Fitting a nanobody to a STAS domain

The surface this nanobody covered was a patchwork of loops, short stretches of strand and helix ends on a STAS domain-containing protein from Oceanospirillales. All structures and outcomes here were computed, and none was measured.

Target sequence: MNTVEVTAPGKIALKGAVDVDTAAELEVAGMALIDSQVSPLWEVDLSAVTRADSAALALLLSWMRDAGNKQIGLTFTGFPDELMALAGVCGVDSLLPMA

Starting nanobody: QVQLQESGGGLVQAGGSLRLSCAASGTISGDNAMGWYRQAPGKEREFVATINRGGSTKYADSVKGRFTISRDNAKNTVYLQMNSLKPEDTAVYYCAVIFLGIHPEQYWGQGTQVTVSS

Folding the sequences together gives this model.
């Protein structure tokens, strides 16, 4: 099962499989949590992501674009090795704010 | 690195107006937003308004139409014009600067008290 949920003020966790089948719903759900505006800066914990493909990267970049338009900052933590490697191959690792 | 000083708070009767100011000292460069949050006794801090360097604004639903945020980029100062104040607006108002991009950071002021009496 995959979810996105608030774990602490200004922190959300993305859990489970993040891929072409799940990313669209997860993107909407996560942005709604960030847009609740309890914090101007959010940490997104990825350590519980079990599978990821290029749709996962697209989701992260979409969150960055949407949050930036709302004047909300994001950082990402806990990158799984698979996702970090994919970000490197796709040339987007320098675009992601990593803590 | 960035220090924020709020001013303009105080006691006002319902229906009145206040203008808050927040001046930042230090360097504010790059993609950023300045804004206001507030916290009433016994409640969680809540968003009030933000404005980016380009002038794009966001407001909480509870203050739309009554509060106006503006900023002077040359002075690194953000303002909150608060009209038609209600007792429920009573709170400590905090100024914040949020740096966006690959090294996001946030800085907060010490807060200024706004008290709206009936």
């Amino acid at each position: 099962m995959n979810t996105v949920e608030v774990t602490a003020p200004g922190k959300i966790a993305l859990k489970g499989a993040v891929d072409v089948d799940t990313a669209a719903e997860l993107e909407v759900a996560g942005m709604a949590l960030i847009d609740s505006q309890v914090s101007p800066l959010w940490e997104v914990d990825l350590s519980a992501v079990t599978r990821a493909d290029s749709a996962a990267l697209a989701l992260l970049l979409s969150w960055m674009r949407d949050a930036g338009n709302k004047q909300i900052g994001l950082t990402f933590t806990g990158f799984p090795d698979e996702l970090m490697a994919l970000a490197g191959v796709c040339g987007v690792d320098s675009l992601l704010p990593m803590a | 690195q960035v220090q924020l000083q709020e001013s303009g708070g105080g006691l006002v009767q319902a229906g009145g107006s206040l203008r808050l100011s927040c001046a930042a000292s230090g360097t504010i460069s790059g993609d950023n937003a300045m804004g206001w949050y507030r916290q009433a006794p016994g409640k969680e801090r809540e968003f009030v308004a933000t404005i980016n360097r380009g002038g794009s604004t966001k407001y909480a639903d509870s203050v739309k139409g009554r509060f106006t945020i503006s900023r002077d980029n040359a002075k690194n100062t953000v303002y909150l014009q608060m009209n038609s104040l209600k007792p429920e607006d009573t709170a400590v108002y905090y100024c914040a600067v949020i740096f966006l991009g690959i090294h996001p950071e946030q800085y907060w002021g010490q807060g200024t008290q706004v008290t709206v009496s009936s």

Residues are numbered sequentially along each chain, without an antibody scheme. At the start, the nanobody's binding loops, CDR1 to CDR3, gathered around target Q71 through A33, T50, N52, S56 and L100. Target P40 lay against binder Y37, I98 and W108, and target L41 against binder P104 and Q106. Each trial was built on and compared with the best design so far, called the current lead.

The first trial, I98V/G101W, gave a weaker binder than the starting design by the model's reckoning. In CDR3, valine kept the contact with target P40 and added L41, while tryptophan reached target M64 where glycine had only grazed P97. Binder Y37 gained target V38, but binder L100 lost Q71 and I72. That loss may have outweighed the gains, though the trial could not separate the changes.

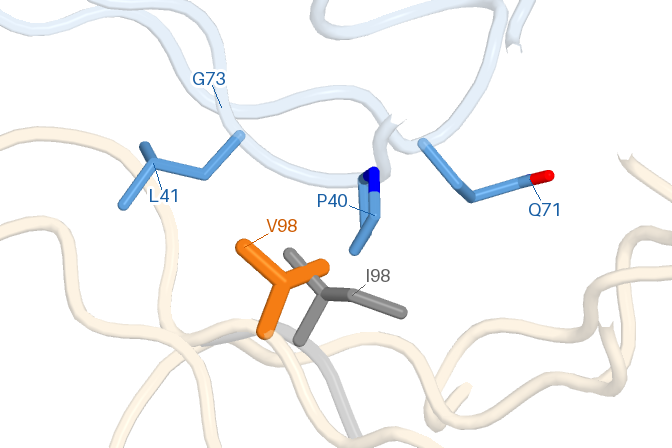
I98V beside target P40, L41, Q71 and G73, with the old side chain gray, the new one orange and target residues blue. The close-ups each come from a single predicted structure, whose polar contacts are dashed; the discussion ignores those that don't recur across predictions.

Next came I98Y/G101F, and the predicted call was sharply reduced binding. Isoleucine had rested on target P40 and glycine near P97, but the variant could not be placed reliably. Two new aromatic rings may have crowded CDR3.

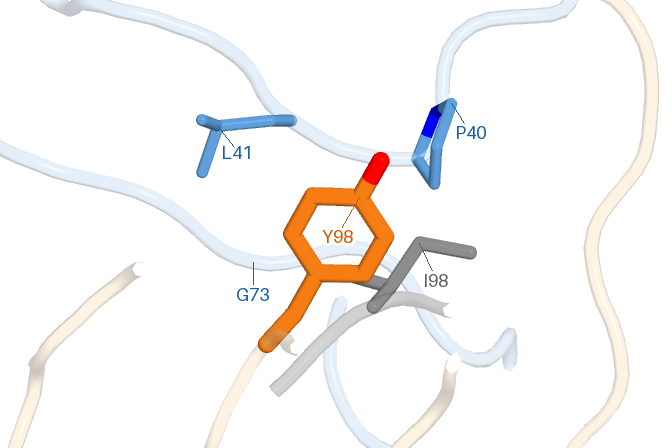
I98Y with target P40, L41 and G73.

With I98M alone, predicted binding went far down. No dependable binding arrangement emerged. Methionine is hydrophobic like isoleucine but longer and unbranched, which suggested that shape mattered against target P40.

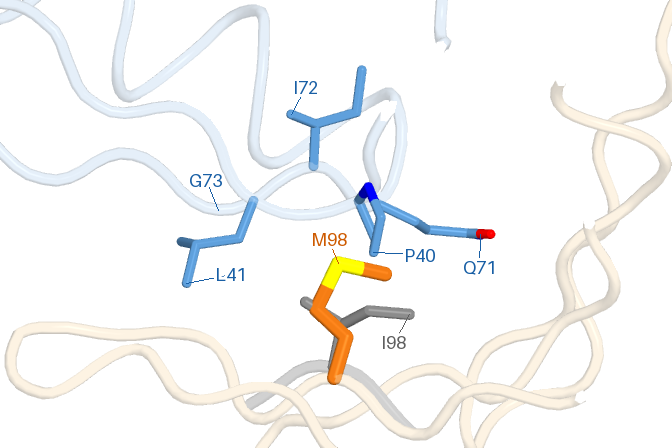
I98M with target P40, L41, Q71, I72 and G73.

Introducing I98T/P104M was predicted to weaken binding greatly. It put a polar group at the position facing target P40 and removed the rigid CDR3 proline that had lain against target L41, T75 and P97. The modelled complex was too uncertain to read, and either change could have been responsible.

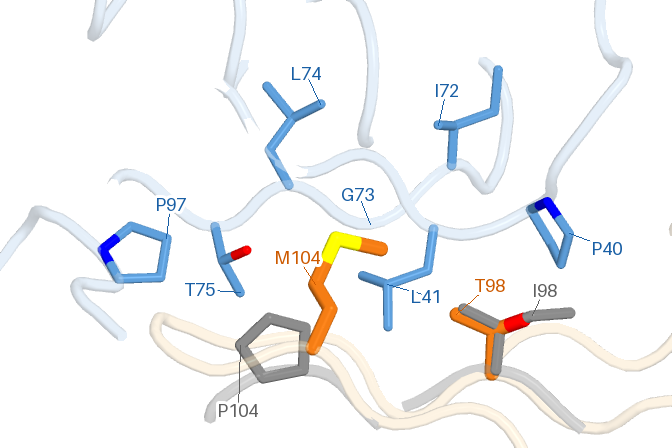
I98T/P104M laid onto the earlier design's pose, with target P40, L41, I72, G73, L74, T75 and P97.

Swapping in T50L left a much weaker predicted binder. This CDR2 threonine had both touched and hydrogen-bonded to target Q71. Leucine is larger and lacks the hydroxyl, which may explain why the variant found no convincing fit.

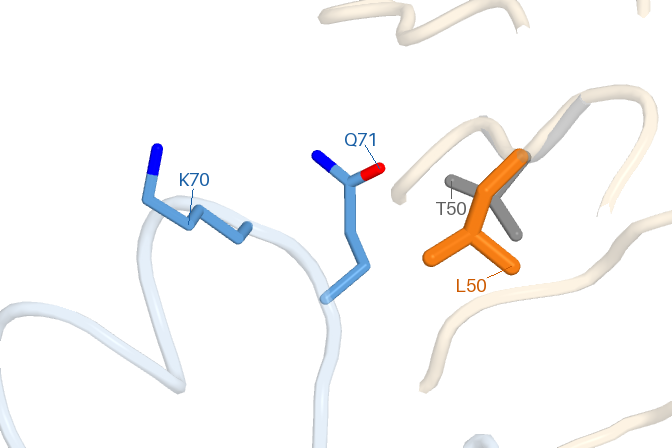
T50L laid onto the earlier design's pose, with target K70 and Q71.

S56N/L100P was likely a major setback. In CDR2, S56 had made a backbone hydrogen bond with target Q71, while L100 in CDR3 had leaned on Q71 and I72. The new contacts could not be trusted, though proline's restricted backbone might have distorted CDR3.

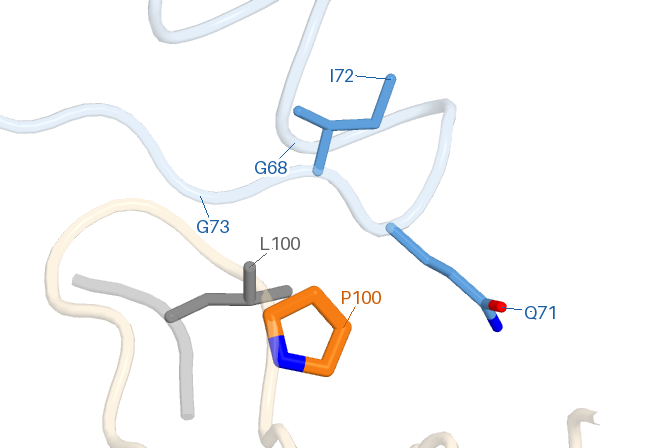
L100P with target G68, Q71, I72 and G73.

By the model's reckoning, I98V alone was a stronger binder, and it became the current lead. Both residues sat against target P40, so the contacts did not explain the gain. Valine keeps isoleucine's branching with one less carbon and perhaps fitted more easily. The result also pointed to G101W as the liability in the first trial.

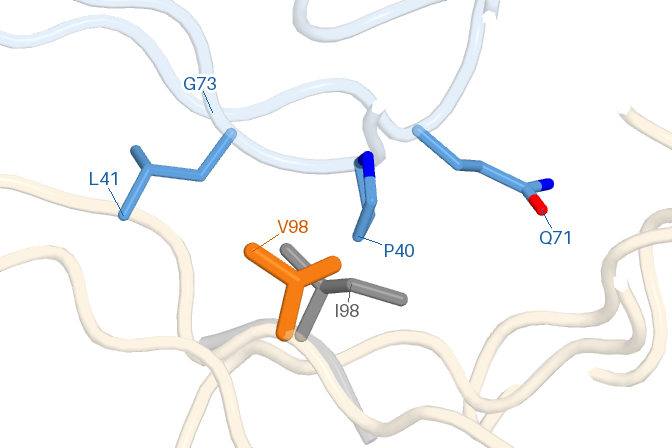
I98V with target P40, L41, Q71 and G73.

For V98N, the prediction was a steep drop in binding. Valine's contact with target P40 gave way to an unresolved interface. Asparagine's polar amide was probably a poor partner for proline's hydrocarbon ring.

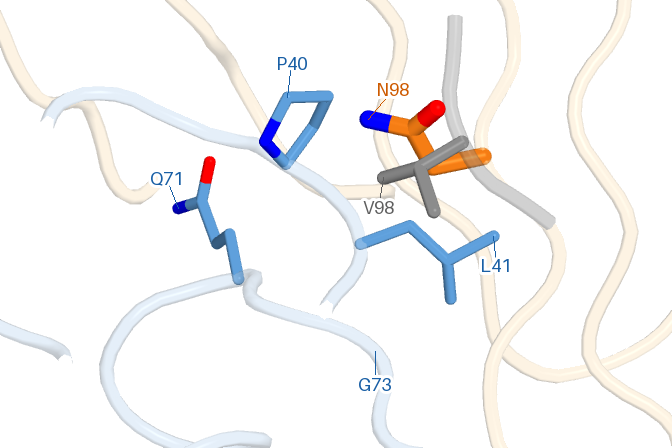
V98N with target P40, L41, Q71 and G73.

With S56N, predicted binding stayed put, and the change was not kept. Asparagine retained the backbone hydrogen bond with target Q71 and added another bond to that residue, while binder R45 bonded to the backbone of target V38. Such bonds may barely repay the cost of displacing water. This made L100P the likelier culprit in the earlier pair.

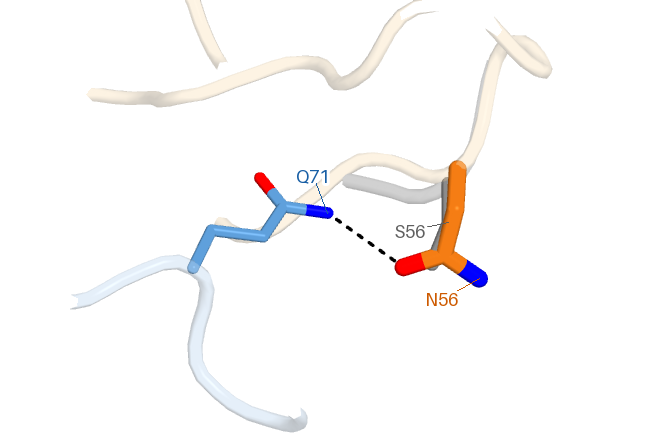
S56N with target Q71.

Introducing V98I/I102L was expected to weaken binding. Position 98 still met target P40, and leucine at CDR3 position 102 covered target L95, L96 and P97 as isoleucine had. The contacts offered no explanation, but undoing the helpful valine could have been enough.

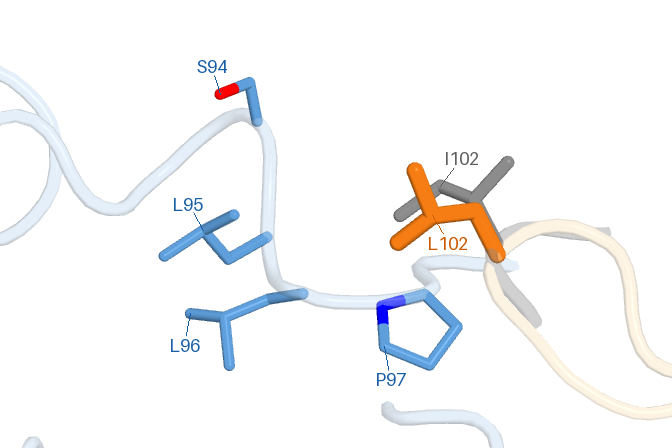
I102L with target S94, L95, L96 and P97.

Swapping in T57Y left an about equally good binder in the model, so the current lead stood. Old and new side chains at this CDR2 position only brushed target Q71, presumably leaving room for the ring. Binder I51 lost its backbone hydrogen bond with Q71 at no evident cost.

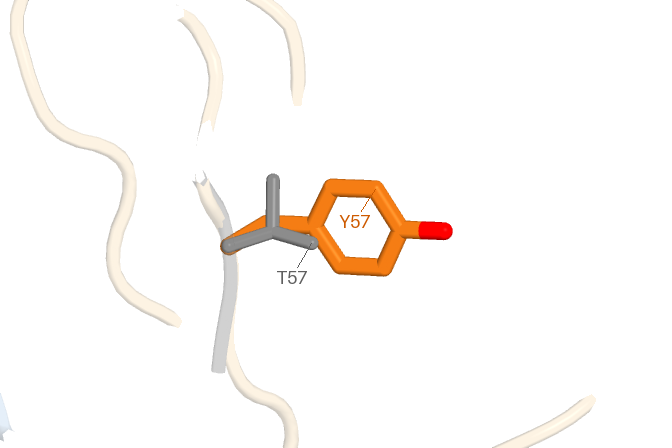
T57Y, with no target residue close enough to be drawn.

A33T/S56Y was likely a large step backward. Threonine in CDR1 still touched target Q71, and tyrosine kept the backbone hydrogen bond there, but binder I51, N52 and L100 all lost their hold on that glutamine. One or both larger side chains may have displaced their neighbors.

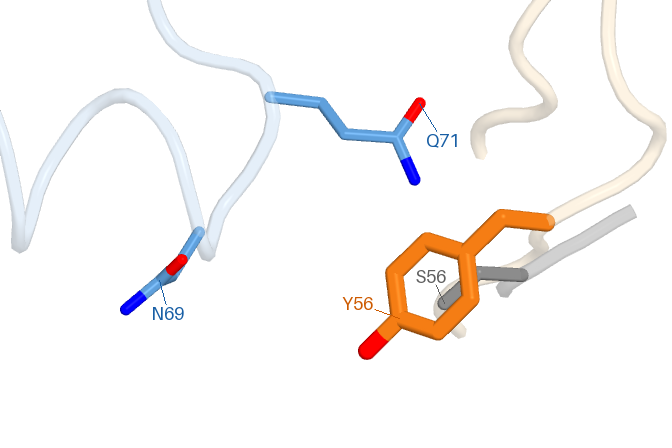
S56Y with target N69 and Q71.

The model rated N52D/I102W a far weaker binder than the current lead. N52 had rested against target Q71, and I102 against L95, L96 and P97. Without a credible structure for the variant, the added charge and the added bulk both remained suspects.

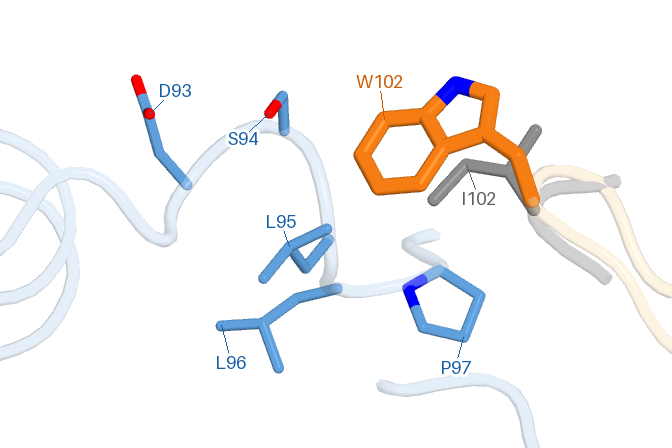
I102W with target D93, S94, L95, L96 and P97.

Then came A33F/I102Q, predicted to enhance binding greatly, and it became the current lead. Where alanine had reached only target Q71, phenylalanine spanned P40, Q71 and I72. Glutamine traded isoleucine's hydrophobic contacts for a hydrogen bond to the backbone of target S94 and a backbone-to-backbone bond with M98.

Nearby, binder F47 moved from target Q37 to V38, and binder K58 bonded to the backbone of target N69 and settled against Q71, while binder N52 and L100 eased away from Q71. A ring bridging the target's loops and new bonds to its backbone could both have helped, but neither change was tested alone.

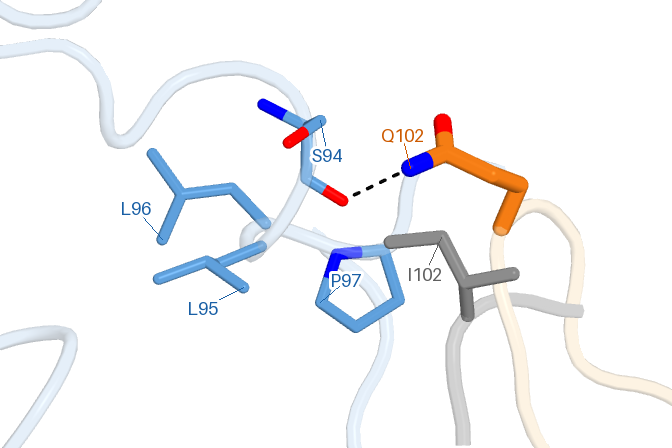
I102Q with target S94, L95, L96 and P97.

With L100F made in this new lead, predicted binding fell steeply. Leucine now only skimmed target G73, yet the phenylalanine variant had no reliable placement. So slight a contact did not explain the loss, though the ring may have disturbed the shape of CDR3.

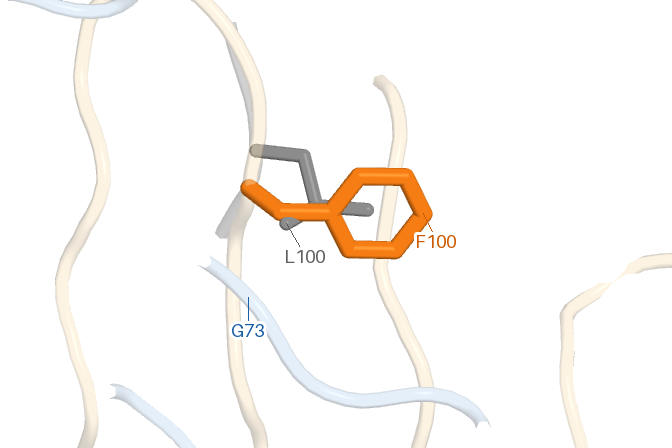
L100F with target G73.

Introducing N52D alone left computed binding about the same, and it was not carried forward. Both side chains hardly met target Q71, which may be why the charge was tolerated. This cast suspicion on I102W in the earlier pair, although N52 had been more engaged in that design.

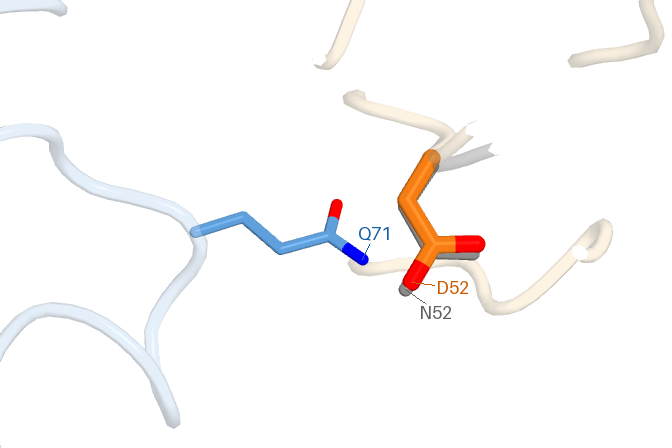
N52D with target Q71.

Swapping in V98N, now alongside F33 and Q102, again left a far weaker predicted binder. Valine had been nestled against target P40 and L41, and the variant's position on the target became uncertain. The gains elsewhere apparently could not offset a polar residue at this hydrophobic spot.

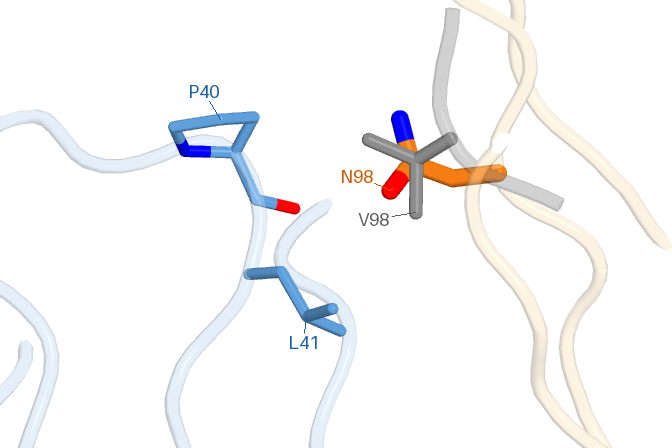
V98N with target P40 and L41.

I51F/N52G was likely a setback. The backbone hydrogen bond with target Q71 shifted from CDR2 position 51 to the new glycine, phenylalanine scarcely reached Q71, and binder S56 gained a bond to it. These contacts did not account for the decline, but glycine's flexibility or the ring's bulk may have unsettled the loop.

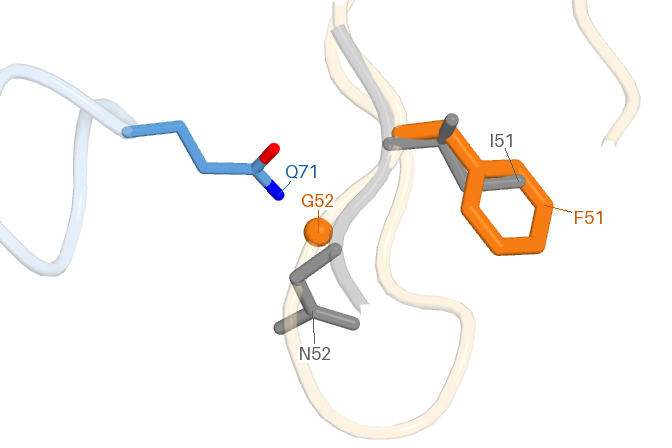
I51F/N52G with target Q71.

The best design overall carried A33F/I98V/I102Q. It was predicted to bind far better than the start, with a confidently modelled interface.

Final nanobody: QVQLQESGGGLVQAGGSLRLSCAASGTISGDNFMGWYRQAPGKEREFVATINRGGSTKYADSVKGRFTISRDNAKNTVYLQMNSLKPEDTAVYYCAVVFLGQHPEQYWGQGTQVTVSS

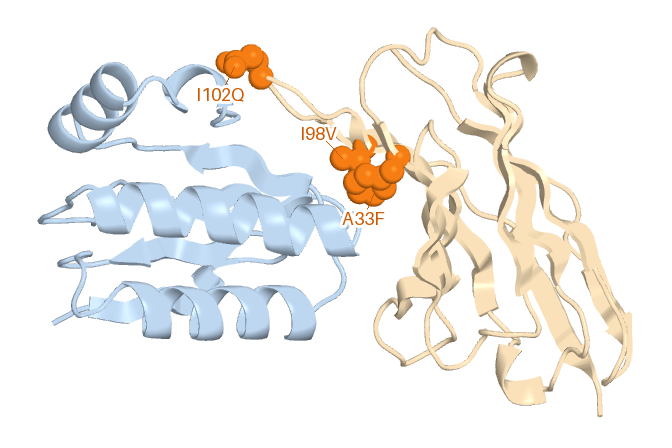
The whole final complex, with the target pale blue, the binder pale orange and the side chains changed by A33F/I98V/I102Q as orange spheres.

The predictions favored a close hydrophobic fit over target V38, P40 and L41, supplied by framework residues Y37, R45, F47 and W108 together with V98, P104 and Q106 in CDR3. Binder position 98 did best with a small, branched, nonpolar side chain: valine beat isoleucine, while methionine and asparagine fared very badly.

Around target Q71, they favored a small hydrogen-bonding threonine at binder position 50, backbone bonds through I51 and S56, and K58 alongside. Extra hydrogen bonding from position 56 brought no clear benefit. The large gain came jointly from aromatic F33, bridging target P40 and Q71, and polar Q102, which joined binder H103 in bonding to the backbone near the target's C-terminus.

The predictions argued against leucine at binder position 50, phenylalanine at 100 and tryptophan at 101. With less certainty, they also discouraged proline at 100 and tryptophan at 102, suggesting that this stretch of CDR3 is best kept free of bulky rings and new backbone constraints.